The target is a thioredoxin from Pseudomonadota, with the sequence: MSTLLPLKTLLSHPRLADGPLVVVALCAEWCGTCREFQPLLERIAAAHPDMLTAWADIEDDAEIVGDIDLDSFPTLAIFRHGEALHFGPTLPLEAVLTRLIERISLDGGTTQPIPAEVAALGRWLAG

The starting design is a 65-residue minibinder, with the sequence: GVTMADYIQNKILGAKLRYARRRAARTGSPEDIAARDAAKQEYREFMIPYELERLKDIERELLGQ

In silico complex, binder last:
Amino acid sequence: MSTLLPLKTLLSHPRLADGPLVVVALCAEWCGTCREFQPLLERIAAAHPDMLTAWADIEDDAEIVGDIDLDSFPTLAIFRHGEALHFGPTLPLEAVLTRLIERISLDGGTTQPIPAEVAALGRWLAG
Amino acid sequence: GVTMADYIQNKILGAKLRYARRRAARTGSPEDIAARDAAKQEYREFMIPYELERLKDIERELLGQ
Repeated sequence: MSTLLPLKTLLSHPRLADGPLVVVALCAEWCGTCREFQPLLERIAAAHPDMLTAWADIEDDAEIVGDIDLDSFPTLAIFRHGEALHFGPTLPLEAVLTRLIERISLDGGTTQPIPAEVAALGRWLAG
Repeated sequence: GVTMADYIQNKILGAKLRYARRRAARTGSPEDIAARDAAKQEYREFMIPYELERLKDIERELLGQ
């Protein structure tokens, strides 16, 4: 069963070595839009058992993501094999998220530019 | 909506918080930890209304086009 994972647990996940698509949401406890976004992302994770989906709180997970400069919340960063394929703010709309994930799964992503601190998160994921 | 001045302030406070966080991690001193916590609170207090204004901009785009 695929679920929304705390970012801190991601490196120990048994399927990470399989090279799945990894979707990381960057959010804050005080952000109301993020609270609405979380159950949506849980549904997306359940519908896509072939990918890993993680939740990162910019305050609680600052050791990992604290250097990333964010314009707004929620923000998604999407990776495969440690390479960042997407980074940007997202609307909390299921159809928008589903299309984004499907496109990246097919094309391998086209997002440019990727900030160095987001690329560092990708390297953190690759171990 | 969000103004250019608000966007610049977002960047200033974000940079201040990141600097304070790195310094506190490096030194561990009570003064640097307090400065990190103050920068975190300042960022949070600014960002809550900032995000509400961004939500209004998003709603206008979706509704008014």

The site consists mostly of loops. Binder helix 1 faces an acidic stretch of the target containing Asp67, Asp69 and Asp71, while helix 2 runs past the target's Glu59, Trp30, Ser72, Phe73 and Leu91. All structures and binding effects described here are computed, not measured. Each mutant is made from and compared with the reference, the best design so far, which is initially the starting design.

The first mutation is arginine 18 to leucine, in helix 1, where the arginine lies against target Asp67 and forms a salt bridge with Asp69. It is likely a large setback. No reliable complex is predicted, plausibly because a hydrocarbon side chain cannot pair with these carboxylates.

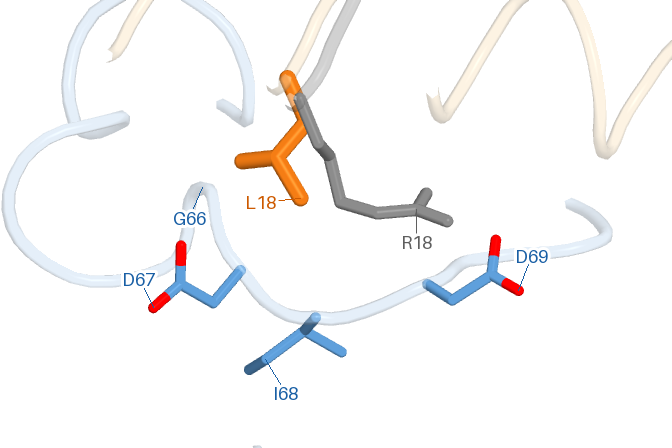
Arginine 18 to leucine near target Asp67 and Asp69, with the old side chain gray, the new one orange and target residues blue. Dashes in these pictures mark polar contacts in a single prediction; the description keeps to bonds found in a majority of the models.

Tyrosine 43 to leucine replaces a helix 2 ring that rests on target Trp30. With this mutation, affinity will probably decrease. Leu43 finds no steady partner, and among several shifts elsewhere, binder Asn10 and Glu51 lose their hydrogen bonds to the target backbone. Leucine may be too short to reach the aromatic surface.

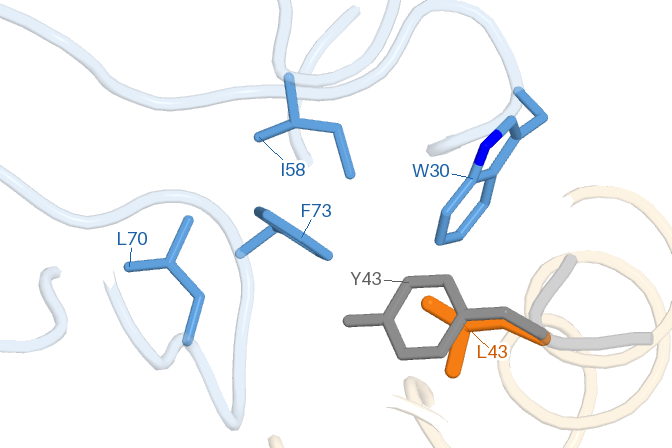
Tyrosine 43 to leucine, with target Trp30 and Phe73.

The next mutant combines arginine 18 to lysine, at the bridge to target Asp69, with leucine 55 to valine, where helix 2 grazes target Thr33. It is predicted to bind more weakly than the reference. Its placement is uncertain. Lysine may keep the charge without matching arginine's reach, or valine may suit the helix poorly, but the two effects cannot be separated.

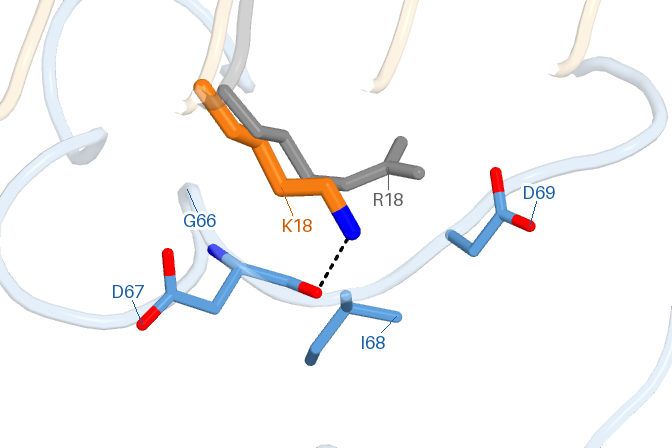
Arginine 18 to lysine, with target Asp67 and Asp69.

Lysine 11 to tyrosine is paired with glutamate 51 to valine. The lysine, in helix 1, forms salt bridges with target Asp69 and Asp71; the glutamate, in helix 2, hydrogen-bonds to target Ser72 and the Phe73 backbone. The pair is likely a severe setback. No convincing bound arrangement emerges, perhaps because both helices lose polar anchors at once.

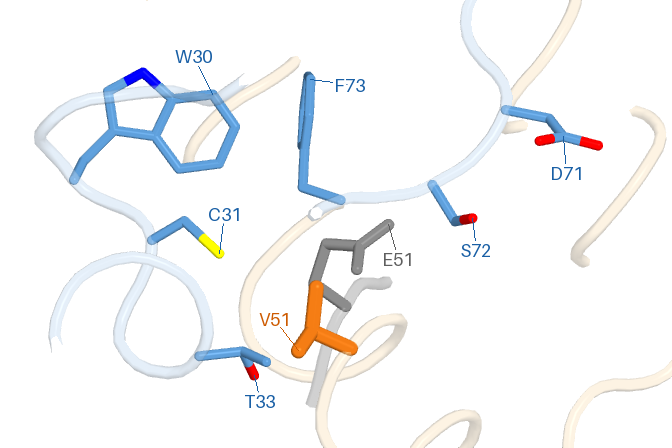
Glutamate 51 to valine, with target Trp30, Ser72 and Phe73.

Lysine 11 to tryptophan changes only the partner of target Asp69 and Asp71. Affinity is expected to fall sharply. The binder cannot be placed with confidence, suggesting that a large ring is no substitute for a positive charge here.

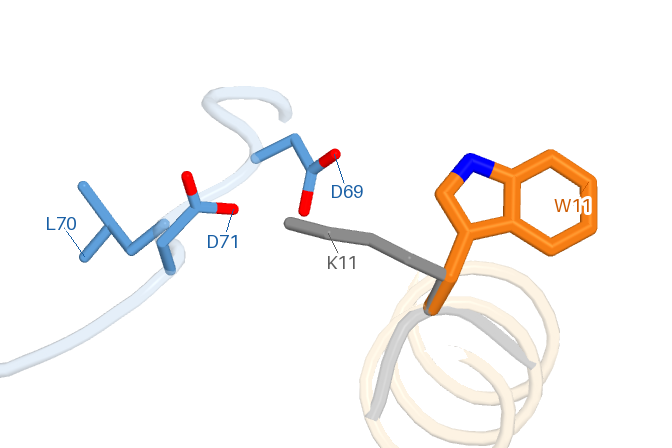
Lysine 11 to tryptophan, overlaid on the reference pose beside target Asp69 and Asp71.

Lysine 11 to glutamate is evaluated opposite the same two aspartates. This mutant is predicted to bind far more weakly than the reference. It too lacks a dependable pose, and repulsion between the new carboxylate and the acidic loop is a likely cause.

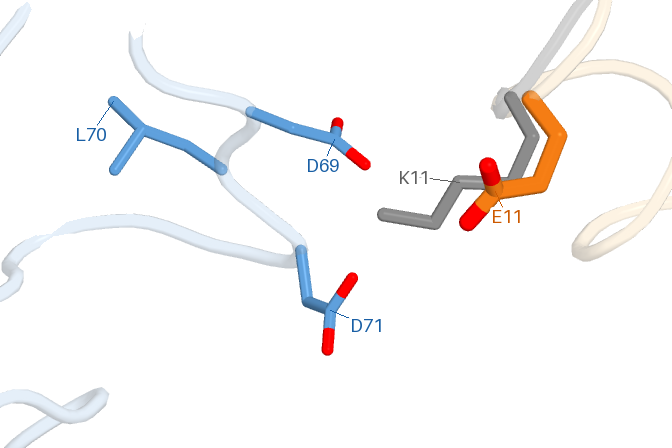
Lysine 11 to glutamate, overlaid on the reference pose beside target Asp69 and Asp71.

Tyrosine 43 to glutamine and isoleucine 48 to leucine alter two helix 2 residues that sit against target Trp30. Together they are likely a major setback. The modelled complex is unreliable. Losing a ring and reshaping a nearby side chain may spoil the fit around the tryptophan, although the share of each is unknown.

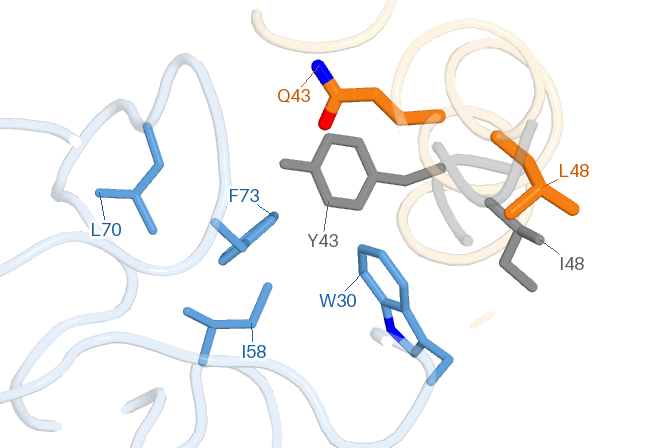
Tyrosine 43 to glutamine and isoleucine 48 to leucine, overlaid on the reference pose with target Trp30 and Phe73.

Arginine 54 to serine shortens a helix 2 residue that touches and hydrogen-bonds to target Ser72. Affinity will probably drop steeply. No clear binding mode is predicted; serine presumably cannot span the gap, and it also removes positive charge near an acidic surface.

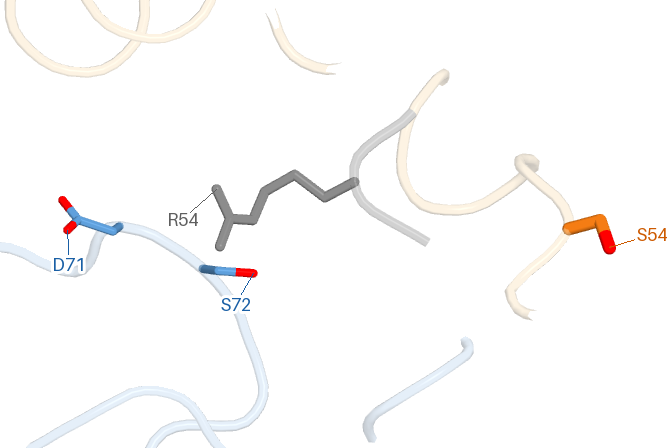
Arginine 54 to serine, overlaid on the reference pose with target Asp71 and Ser72.

Another mutant joins lysine 11 to arginine, facing target Asp69 and Asp71, with arginine 54 to leucine, facing target Ser72. Its computed binding is much weaker than that of the reference. With no trustworthy pose, the cause is uncertain. Loss of binder Arg54 could suffice, given the serine result, so arginine at position 11 cannot be judged separately.

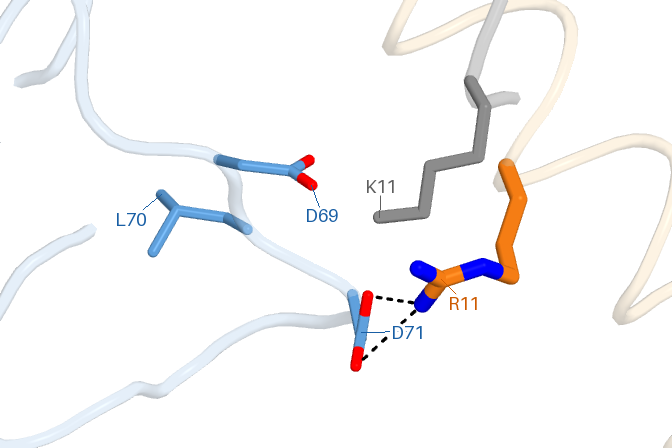
Lysine 11 to arginine, with target Asp69 and Asp71.

Arginine 22 to histidine, in helix 1, replaces a residue that forms a salt bridge with target Asp67. It is likely an improvement, and this mutant becomes the reference. His22 hydrogen-bonds to the same aspartate. A compact polar group apparently serves here, though the contacts do not explain why it is preferred.

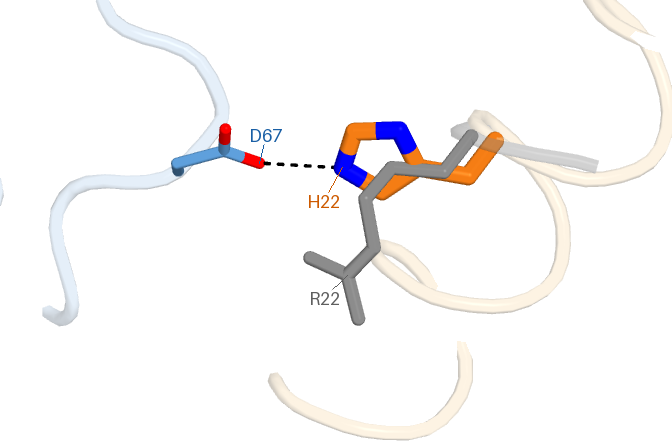
Arginine 22 to histidine, with target Asp67.

Lysine 40 to arginine and leucine 62 to glutamine lie far apart on helix 2, where the lysine rests against target Glu59 and the leucine brushes target Leu91. With both mutations, affinity will probably increase, and both are carried forward. Arg40 keeps the contact with target Glu59, while Gln62 settles against Leu91 and hydrogen-bonds to the backbone of target Pro89. Binder Leu63 also reaches Leu91, although binder Asn10 and Lys11 lose their polar links to target Asp71. The new amide may secure the helix end, but neither mutation is tested alone.

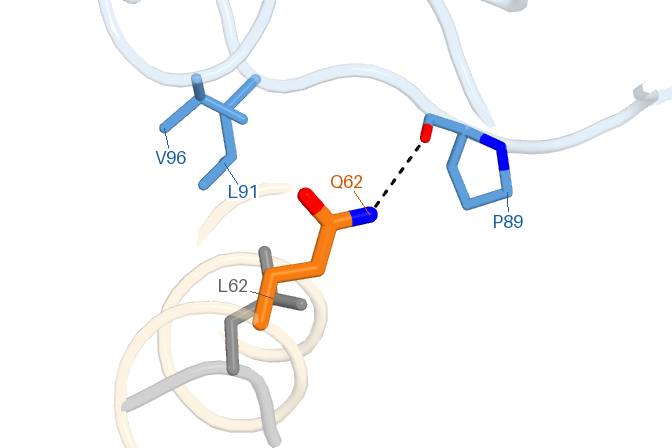
Leucine 62 to glutamine, with target Pro89 and Leu91.

Leucine 55 to arginine is evaluated next, at a position that now lies against target Leu91. The mutant is predicted to bind far more strongly than the reference and replaces it. Arg55 lies along target Thr33 and Pro92, hydrogen-bonds to Thr33 and forms a salt bridge with target Glu36. Its long aliphatic stem probably preserves packing while its charged tip engages partners that leucine cannot.

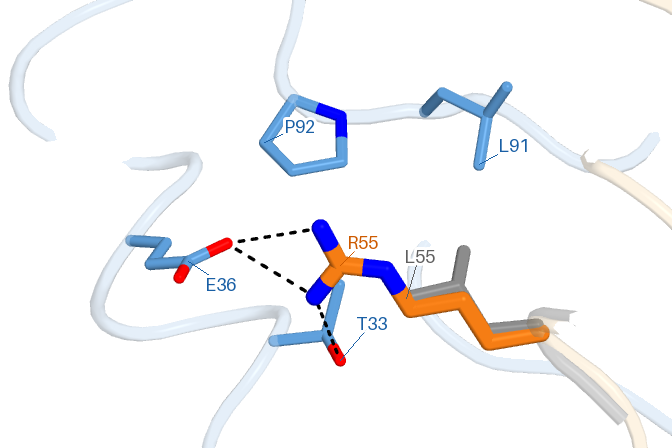
Leucine 55 to arginine, with target Thr33, Glu36 and Pro92.

Glutamate 51 to asparagine changes a residue that, in the current reference, touches target Cys31 and hydrogen-bonds to Thr33. It is likely an improvement and is retained. Asn51 nestles against target Trp30 and Phe73 and hydrogen-bonds to the Phe73 backbone. Elsewhere, binder Asn10 regains its bond to the target Asp71 backbone, and binder Arg21 and Arg44 move their salt bridges to target Glu59 and Glu29, respectively. A short neutral amide may be easier to bury beside aromatic rings than a carboxylate.

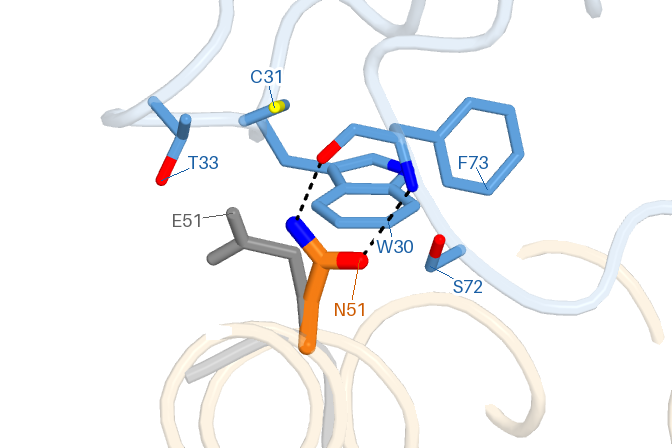
Glutamate 51 to asparagine, with target Trp30, Cys31, Thr33 and Phe73.

Leucine 17 to methionine alters a helix 1 residue in marginal contact with target Glu59. Affinity will probably stay put, so the reference is kept. Met17 only skims target Ile58, and binder Arg21 and Arg44 return to their earlier partners. Both nonpolar side chains seem too peripheral to matter much.

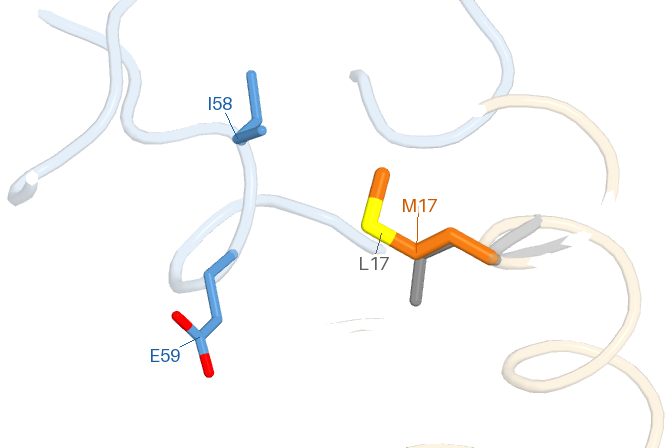
Leucine 17 to methionine, with target Ile58 and Glu59.

Isoleucine 48 to phenylalanine is evaluated where helix 2 meets target Trp30. This mutant is predicted to bind far more weakly than the reference. No credible complex results, possibly because the rigid ring crowds a space that isoleucine fits closely.

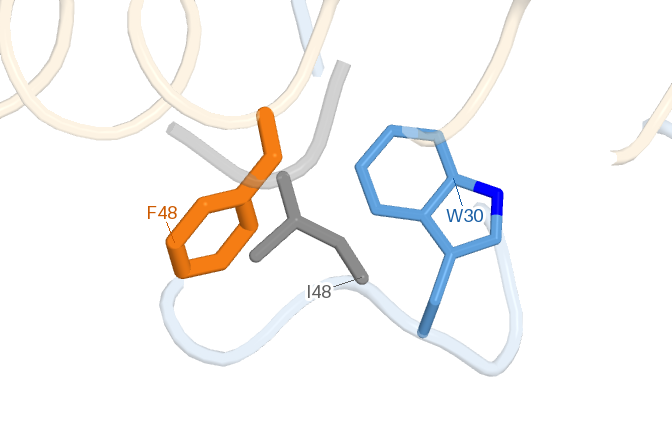
Isoleucine 48 to phenylalanine, overlaid on the reference pose with target Trp30.

Asparagine 10 to glutamine lengthens a helix 1 amide that hydrogen-bonds to the backbone of target Asp71. It is likely neutral and is not carried forward. Gln10 makes only glancing contact with target Asp69, Leu70 and Asp71, which suggests that the lost bond contributes little.

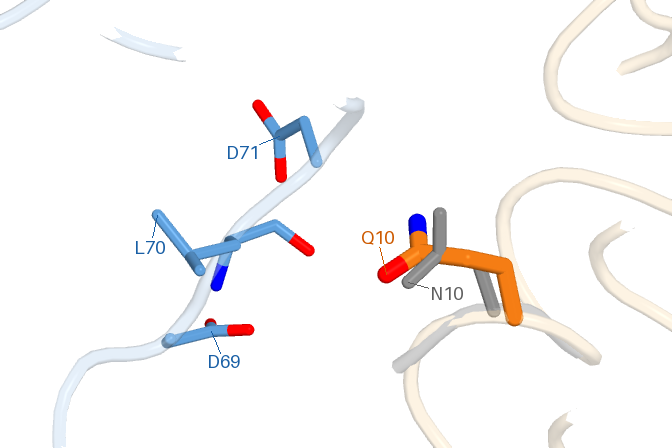
Asparagine 10 to glutamine, with target Asp69, Leu70 and Asp71.

The best design of the series carries His22, Arg40, Asn51, Arg55 and Gln62, and is predicted to bind far better than the starting design. Its sequence is: GVTMADYIQNKILGAKLRYARHRAARTGSPEDIAARDAARQEYREFMIPYNLERRKDIEREQLGQ

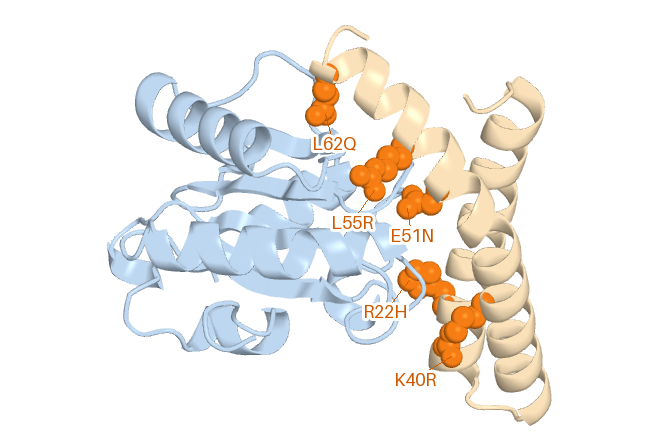
The whole final complex, with the target pale blue, the binder pale orange and side chains that differ from the start as orange spheres.

Taken together, the predictions favor positive charge opposite the target's acidic loop, above all binder Lys11 and Arg18 at target Asp69, with histidine preferred to arginine at position 22 beside Asp67. Around target Trp30 and Phe73, they favor a close fit from the binder's aromatic Tyr43, branched Ile48 and small, neutral Asn51, accompanied by Met47, which is never varied. Further along helix 2, they favor long polar side chains: Arg54 at target Ser72, and especially Arg55 at target Thr33 and Glu36. Binder Arg40, at target Glu59, and Gln62, at target Pro89 and Leu91, are supported only as a pair, while positions 10 and 17 tolerate the conservative mutations tried. The predictions weigh against removing the positive charge at binder positions 11, 18 or 54, replacing the ring at 43 with a smaller side chain, and introducing a bulky ring at 48.